# Fitting a minibinder to a group II intron maturase domain

The target is a group II intron maturase-specific domain-containing protein from Pseudomonadota. Its binding site spans several helices and neighbouring loops, where exposed aromatic side chains lie among arginines and lysines.

Target sequence: MRVVTTIPRDKARNFAASLTAKLSGNYSESKIDMVESINRKLKGWAAFYQFVDYKAKVFSYIDGVVFWKLAHWLGHKYRSRLKPLMRHWFKAPASGQSKTWVLYGKTNLGLFSGAILYRLVGHGKKRFRWRLPEGNPYLRTDGHNGNPPF

The starting minibinder, 92 residues long: EPELRFPNGEIDPEGIARLIRELFRRAGITGASPEDLREAAEELADRFEVAELSADEVADSIEFMVDMLKEAGKSAEEILFPLVYPPHFFNQ

All structures and binding outcomes here are computational estimates, and none has been measured. Each variant is compared with the baseline, meaning the best design so far, and substitutions always refer to the binder.

## Helix 5 and the contacts around it

The first variant is Ala40Val + Phe81Glu + Val84Ala + Pro87Phe. In the binder, Ala40 on helix 2 grazes target Trp130, while Phe81 and Val84 on helix 4 rest on target Phe128 and Trp130 respectively. Pro87 on helix 5 lies against target Asp63 and Gly64. Under these substitutions, predicted binding is worse.

The new Phe87 reaches target Phe67 and Phe90, and Val40 and Glu81 both meet target Trp130, but position 81 leaves target Phe128 and Ala84 has no stable contact. Stripping hydrophobic surface from helix 4 may outweigh any gain.

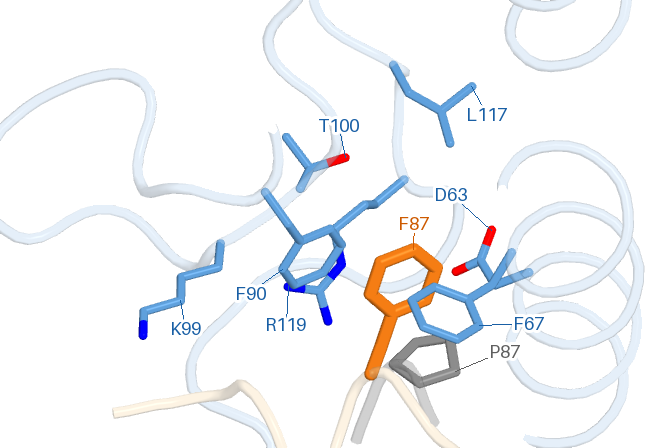
Pro87Phe, with the old side chain in gray, the new one in orange, and target residues including Asp63, Phe67 and Phe90 in blue. In every panel, a dashed line is a polar contact in that particular model; the text goes by what most predictions agree on, which may be fewer bonds.

Next comes Arg47Ile + Glu49Leu + Glu57Asp + Pro87Phe. On binder helix 2, Arg47 lies on target Tyr61 and Val65, near the like-charged Arg9, and Glu49 brushes target Arg13. Glu57 on helix 3 hydrogen-bonds to target His72 and His76, and Pro87 sits as before. In this model, the combination appears to leave the binder better at binding, and it becomes the baseline.

Ile47 keeps the packing without the charge repulsion, while Phe87 spreads across target Asp63, Phe67, Phe90, Thr100, Leu117 and Arg119. Both plausibly help, but neither is tested alone, and Phe87 also appears in the preceding, poorer variant.

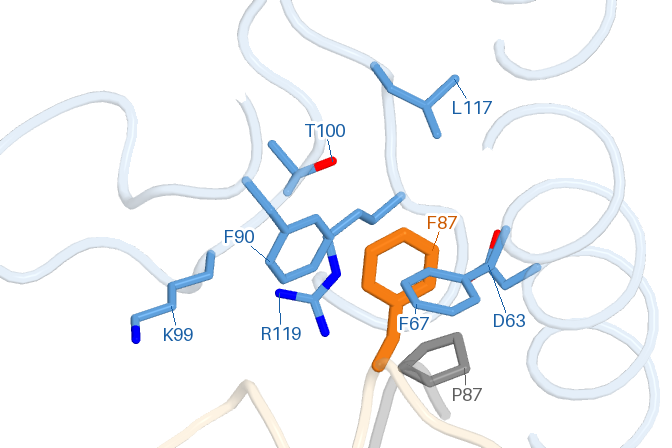
Pro87Phe among target Asp63, Phe67, Phe90, Thr100, Leu117 and Arg119.

Ala51Asp + Pro86Glu changes an alanine on binder helix 2 that contacts target Lys69, and a proline on helix 5 that sits against target Phe67 and Trp68. Computed affinity following these substitutions turns out much lower.

The binder can no longer be placed reliably, so its new contacts are unknown. One possibility is that the aromatic surface around the proline offers a carboxylate nothing to replace the water it must shed.

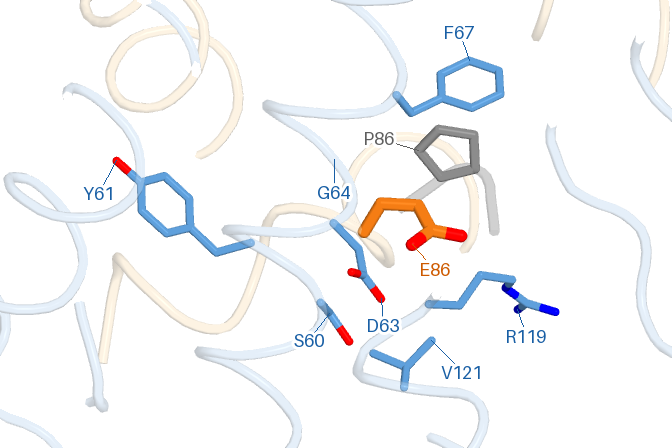
Pro86Glu, overlaid on the baseline pose, near target Asp63, Gly64 and Phe67.

Leu49Glu restores the starting residue where the binder's leucine only skims target Arg13. With this single modification, predicted affinity rises, and Glu49 is carried forward.

The glutamate hardly touches Arg13 either, although binder Glu52 now rests on target Thr20. Direct contacts explain little, but an acid probably suits this position near a basic surface better than leucine does. An improved combination can evidently carry an unhelpful passenger.

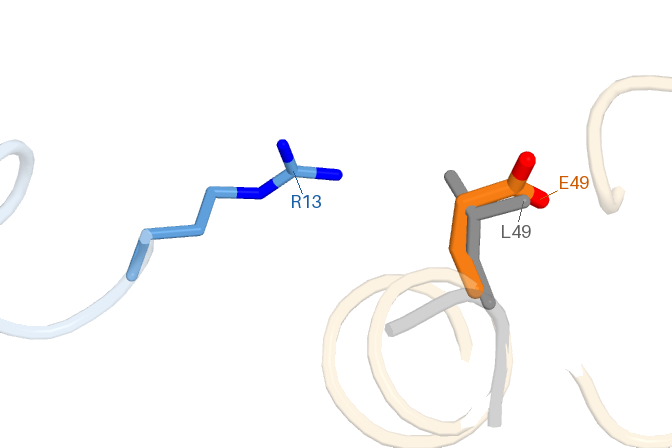
Leu49Glu beside target Arg13.

Asp36Phe + Glu52His + Phe87Asn + Gln92Glu spans the interface. Binder Asp36 contacts target Trp130, Glu52 meets target Thr20 and Ser24, Phe87 occupies the pocket by target Phe67, and the terminal Gln92 touches target Gly96 and Ser98. What this variant does to modelled binding is reduce it sharply.

Asn87 keeps target Asp63 and Arg119 but loses the hydrophobic partners. Phe36 and Glu92 make no lasting contact, His52 makes very little, and several binder residues leave target Trp130. Losses at both aromatic patches are the likely cause.

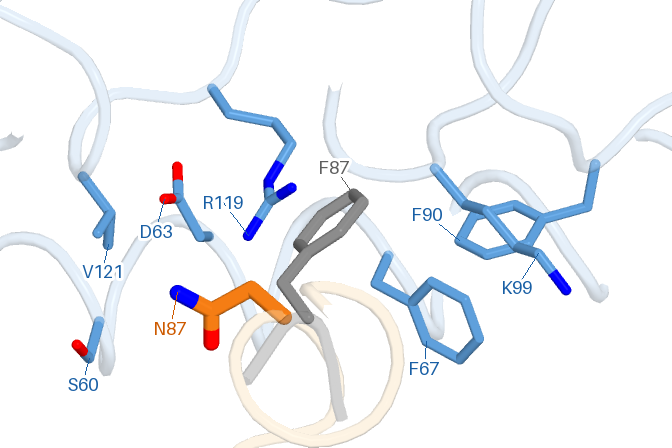
Phe87Asn with target Asp63, Phe67, Phe90 and Arg119.

## The polar rim and helix 4

In Asp46Phe + Asp57Leu, the binder gives up two acids. Asp46 forms salt bridges with target Arg9 and Arg13 and hydrogen-bonds to target Tyr61, while Asp57 hydrogen-bonds to target His72. Under this pair, predicted binding is essentially unaffected, so the baseline stays.

Phe46 and Leu57 lie against those same partners. Added packing may roughly repay the lost polar bonds, since an aromatic ring can sit comfortably along an arginine.

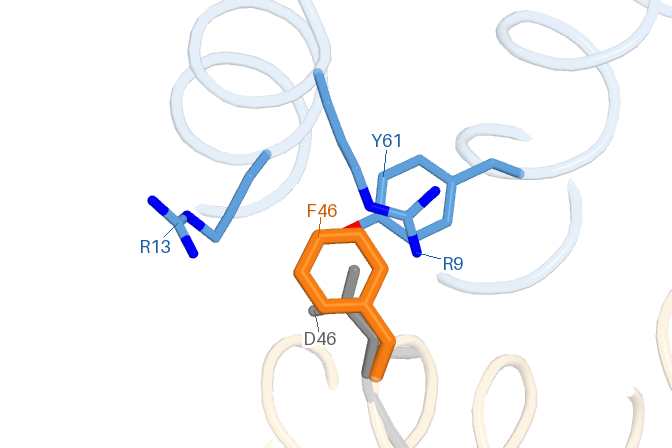
Asp46Phe with target Arg9, Arg13 and Tyr61.

Glu77Asp shortens an acid on binder helix 4 that pairs with target Arg129. Computed affinity turns out about the same, and the substitution is not kept.

The salt bridge survives, although binder Tyr85 loses its contact with target Trp130. This pairing seems to tolerate either side-chain length.

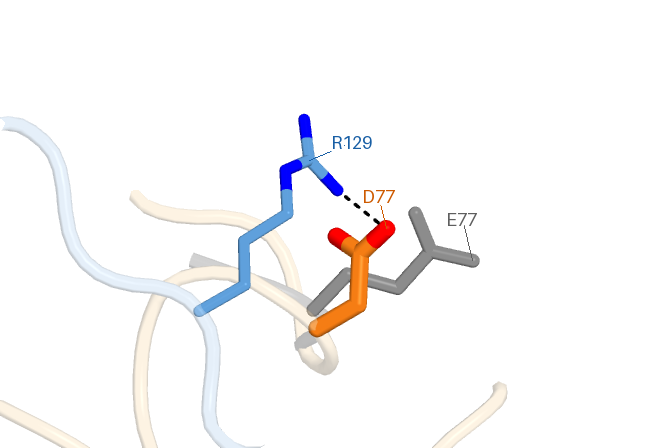
Glu77Asp beside target Arg129.

Glu52Asn + Pro82Gly alters the binder loop residue that touches target Thr20 and Ser24, along with a helix 4 proline that has no consistent target contact. Through these changes the binder's expected affinity rises, and both join the baseline.

Asn52 only brushes target Lys69, and Gly82 only brushes target Trp68. However, the neighbouring binder Leu83 gains a backbone hydrogen bond to Trp68, and binder Glu71 regains a salt bridge with target Lys83. Removing the proline may let the backbone settle closer, though the two substitutions are not separated.

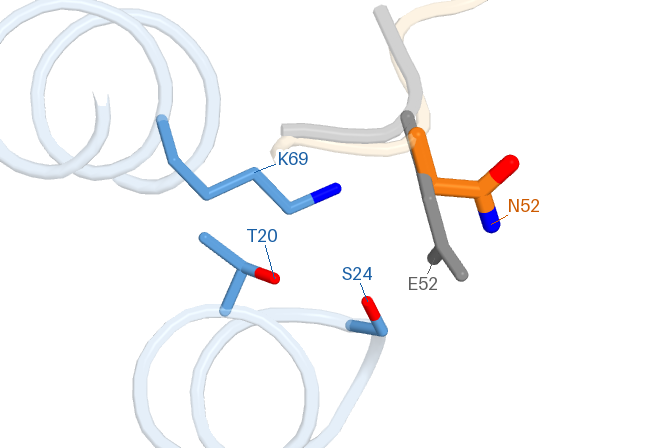
Glu52Asn with target Thr20, Ser24 and Lys69.

Leu80Tyr replaces a leucine on binder helix 4 that leans on target Trp130. Its effect on predicted binding is essentially nothing, and Leu80 stays.

Tyrosine leans on the same tryptophan, and the contacts gained elsewhere bring no clear benefit. Leucine probably supplies enough surface already.

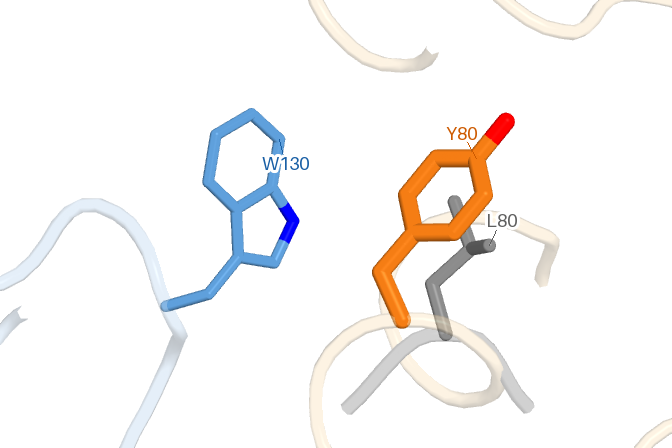
Leu80Tyr beside target Trp130.

Asp60Ile + Gln92Arg changes a residue on binder helix 3 that grazes target His72 and Leu82, plus the terminal glutamine, which has no stable partner in this baseline. Under these substitutions, modelled binding is worse.

Ile60 now sits against both of those target residues, but Arg92 merely skims the target loop from Gly96 to Lys99. Binder Asn91 loses target Lys99, and binder Leu83 stops packing against target Trp68. These losses may outweigh the local gain.

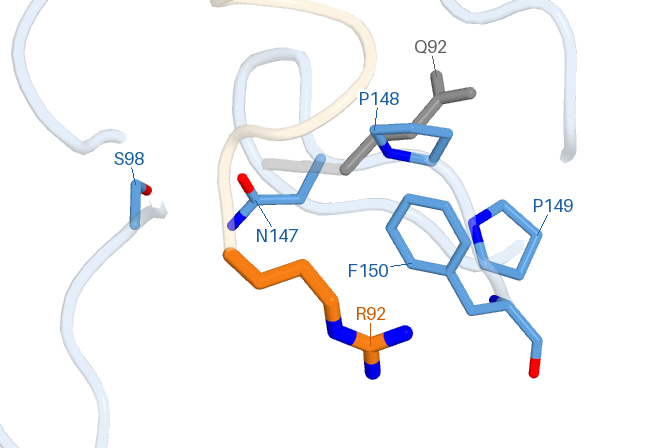
Gln92Arg, with the old binder overlaid on the new pose, near target Ser98 and Asn147 to Phe150.

## Around target Trp68

Leu83Asp replaces the leucine on binder helix 4 that both lies against target Trp68 and makes a backbone hydrogen bond to it. In this model, the substitution appears to leave the binder far worse at binding.

The binder shifts, leaving Asp83 in faint contact with target Arg127 and Phe128, while binder Pro86 loses target Phe67. As this is a single substitution, it suggests that position 83 needs a nonpolar side chain beside the indole ring.

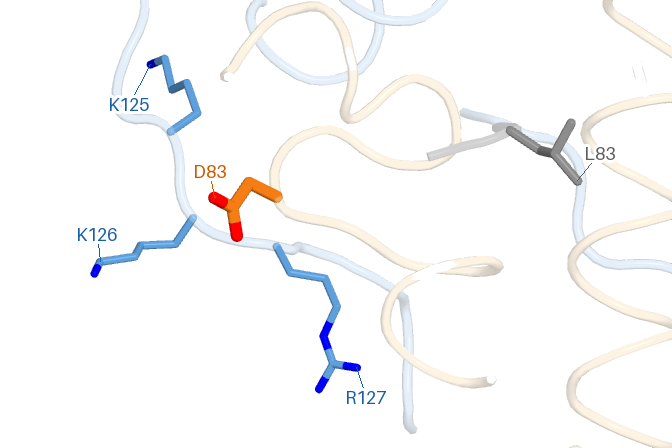
Leu83Asp, with the old binder overlaid on the new pose, near target Lys125, Lys126 and Arg127.

Phe64Leu + Leu83Tyr changes that leucine together with a phenylalanine on binder helix 3 that covers target Trp68, Leu82, Lys83 and Met86. Predicted affinity following the pair turns out much lower.

Leu64 keeps the same partners with a smaller side chain. Tyr83 retains the backbone hydrogen bond but not the packing against Trp68, and binder His88 loses target Ser60 and Val121. Shape probably matters here as well as hydrophobicity, though either substitution could be responsible.

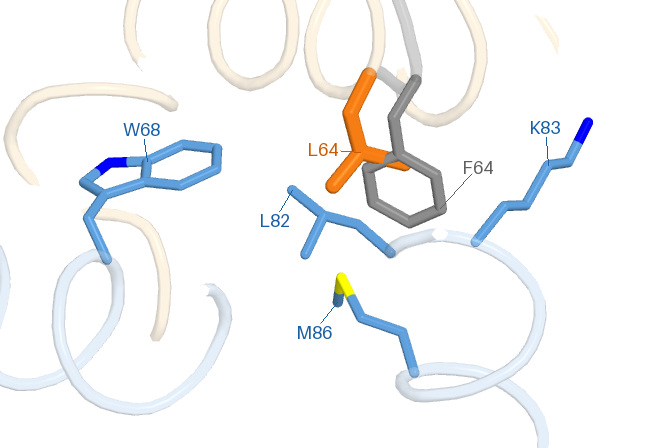
Phe64Leu with target Trp68, Leu82, Lys83 and Met86.

Glu39Gln + Ser61Phe involves an acid on binder helix 2 that pairs with target Arg131, and a serine on helix 3 that touches target Trp68 and hydrogen-bonds to target His72. With the binder modified this way, its computed affinity falls steeply.

Gln39 loses contact. Phe61 meets target Trp68, His72 and Leu82, but the serine's hydrogen bond is gone and binder Phe64 comes off Trp68. Crowding by the new ring, the missing salt bridge, or both could explain the drop.

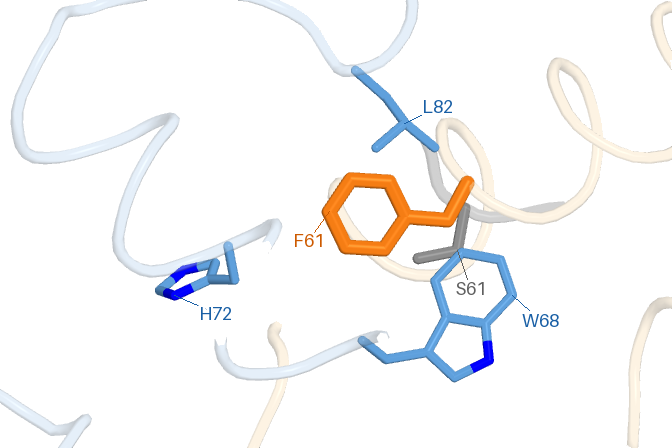
Ser61Phe with target Trp68, His72 and Leu82.

## The patch at target Phe67, Met86 and Phe90

In Gly82Met + Phe90Val, the binder's glycine starts in light contact with target Trp68, and its Phe90 on helix 5 rests on target Met86 and the target's own Phe90. What the variant does to predicted binding is reduce it greatly.

Neither new residue holds a contact. Binder Phe89 picks up target Phe90, but binder Phe64 and Leu83 both lose their packing against Trp68. Valine may be too short to reach, and methionine may disturb the fit that glycine allows.

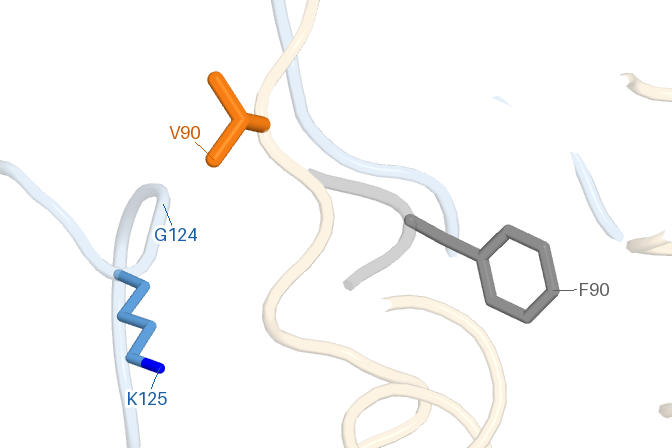
Phe90Val, with the old binder overlaid on the new pose, near target Gly124 and Lys125.

Glu43Leu + Asp46Ile + Glu71Arg + Phe87Asp redistributes the binder's charge. Glu43 skims target Tyr61, Asp46 pairs with target Arg9 and Arg13, Glu71 pairs with target Lys83, and Phe87 fills its pocket. Under these substitutions, binding is expected to be far worse.

The binder moves, with Leu43 on target Tyr61 and Ile46 on target Phe150. Asp87 gains a salt bridge to target Arg119 but sits near target Asp63, while Arg71 faces target Lys83. These like-charge pairings and the lost aromatic packing probably contribute together.

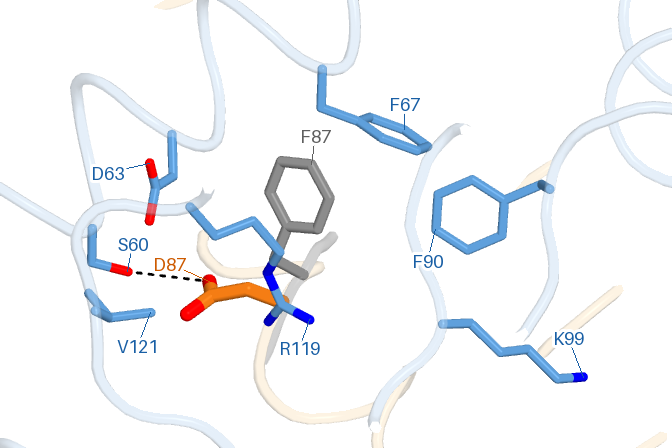
Phe87Asp with target Ser60, Asp63, Phe67, Arg119 and Val121.

Phe90Asp changes only the binder ring that rests on target Met86 and Phe90. In this model, it appears to leave the binder much worse at binding.

Asp90 finds no stable partner, and binder Phe64 and Leu83 again stop packing against target Trp68. Together with the valine variant, this suggests that a large hydrophobic group here helps seat the neighbouring interface.

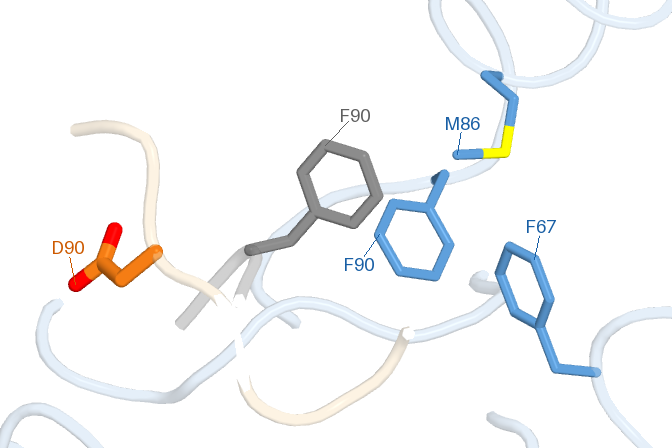
Binder Phe90Asp with target Phe67, Met86 and Phe90.

## The interface as a whole

The best design is the baseline established by Glu52Asn + Pro82Gly. It differs from the start by Arg47Ile + Glu52Asn + Glu57Asp + Pro82Gly + Pro87Phe and is predicted to bind far better.

Its sequence: EPELRFPNGEIDPEGIARLIRELFRRAGITGASPEDLREAAEELADIFEVANLSADDVADSIEFMVDMLKEAGKSAEEILFGLVYPFHFFNQ

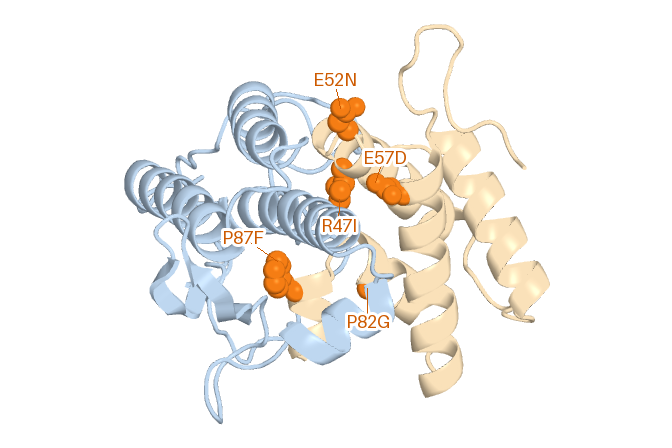
The final complex, with the target in pale blue, the binder in pale orange, and side chains that differ from the start as orange spheres.

The predictions favor a closely fitted hydrophobic centre over target Phe67, Trp68, Met86 and Phe90. The clearest evidence, from single substitutions, supports leucine at binder position 83 and a large hydrophobic ring at 90. Combined substitutions point less firmly to phenylalanine at 64 and 87, proline at 86, isoleucine at 47, and small residues at 61 and 82. They also favor keeping nonpolar helix 4 side chains against target Phe128 and Trp130.

Around that centre, the favored design places binder acids at 39, 49 and 71, near target Arg131, Arg13 and Lys83 respectively. There is some freedom at the rim: position 77 accepts either acid, 80 accepts leucine or tyrosine, and 46 and 57 together accept phenylalanine and leucine.

The predictions argue against acids at binder positions 83 and 90, and probably at 86 and 87. They also suggest avoiding positive charges beside the target's basic residues, and extra bulk that gains a local contact while displacing its neighbours from target Trp68.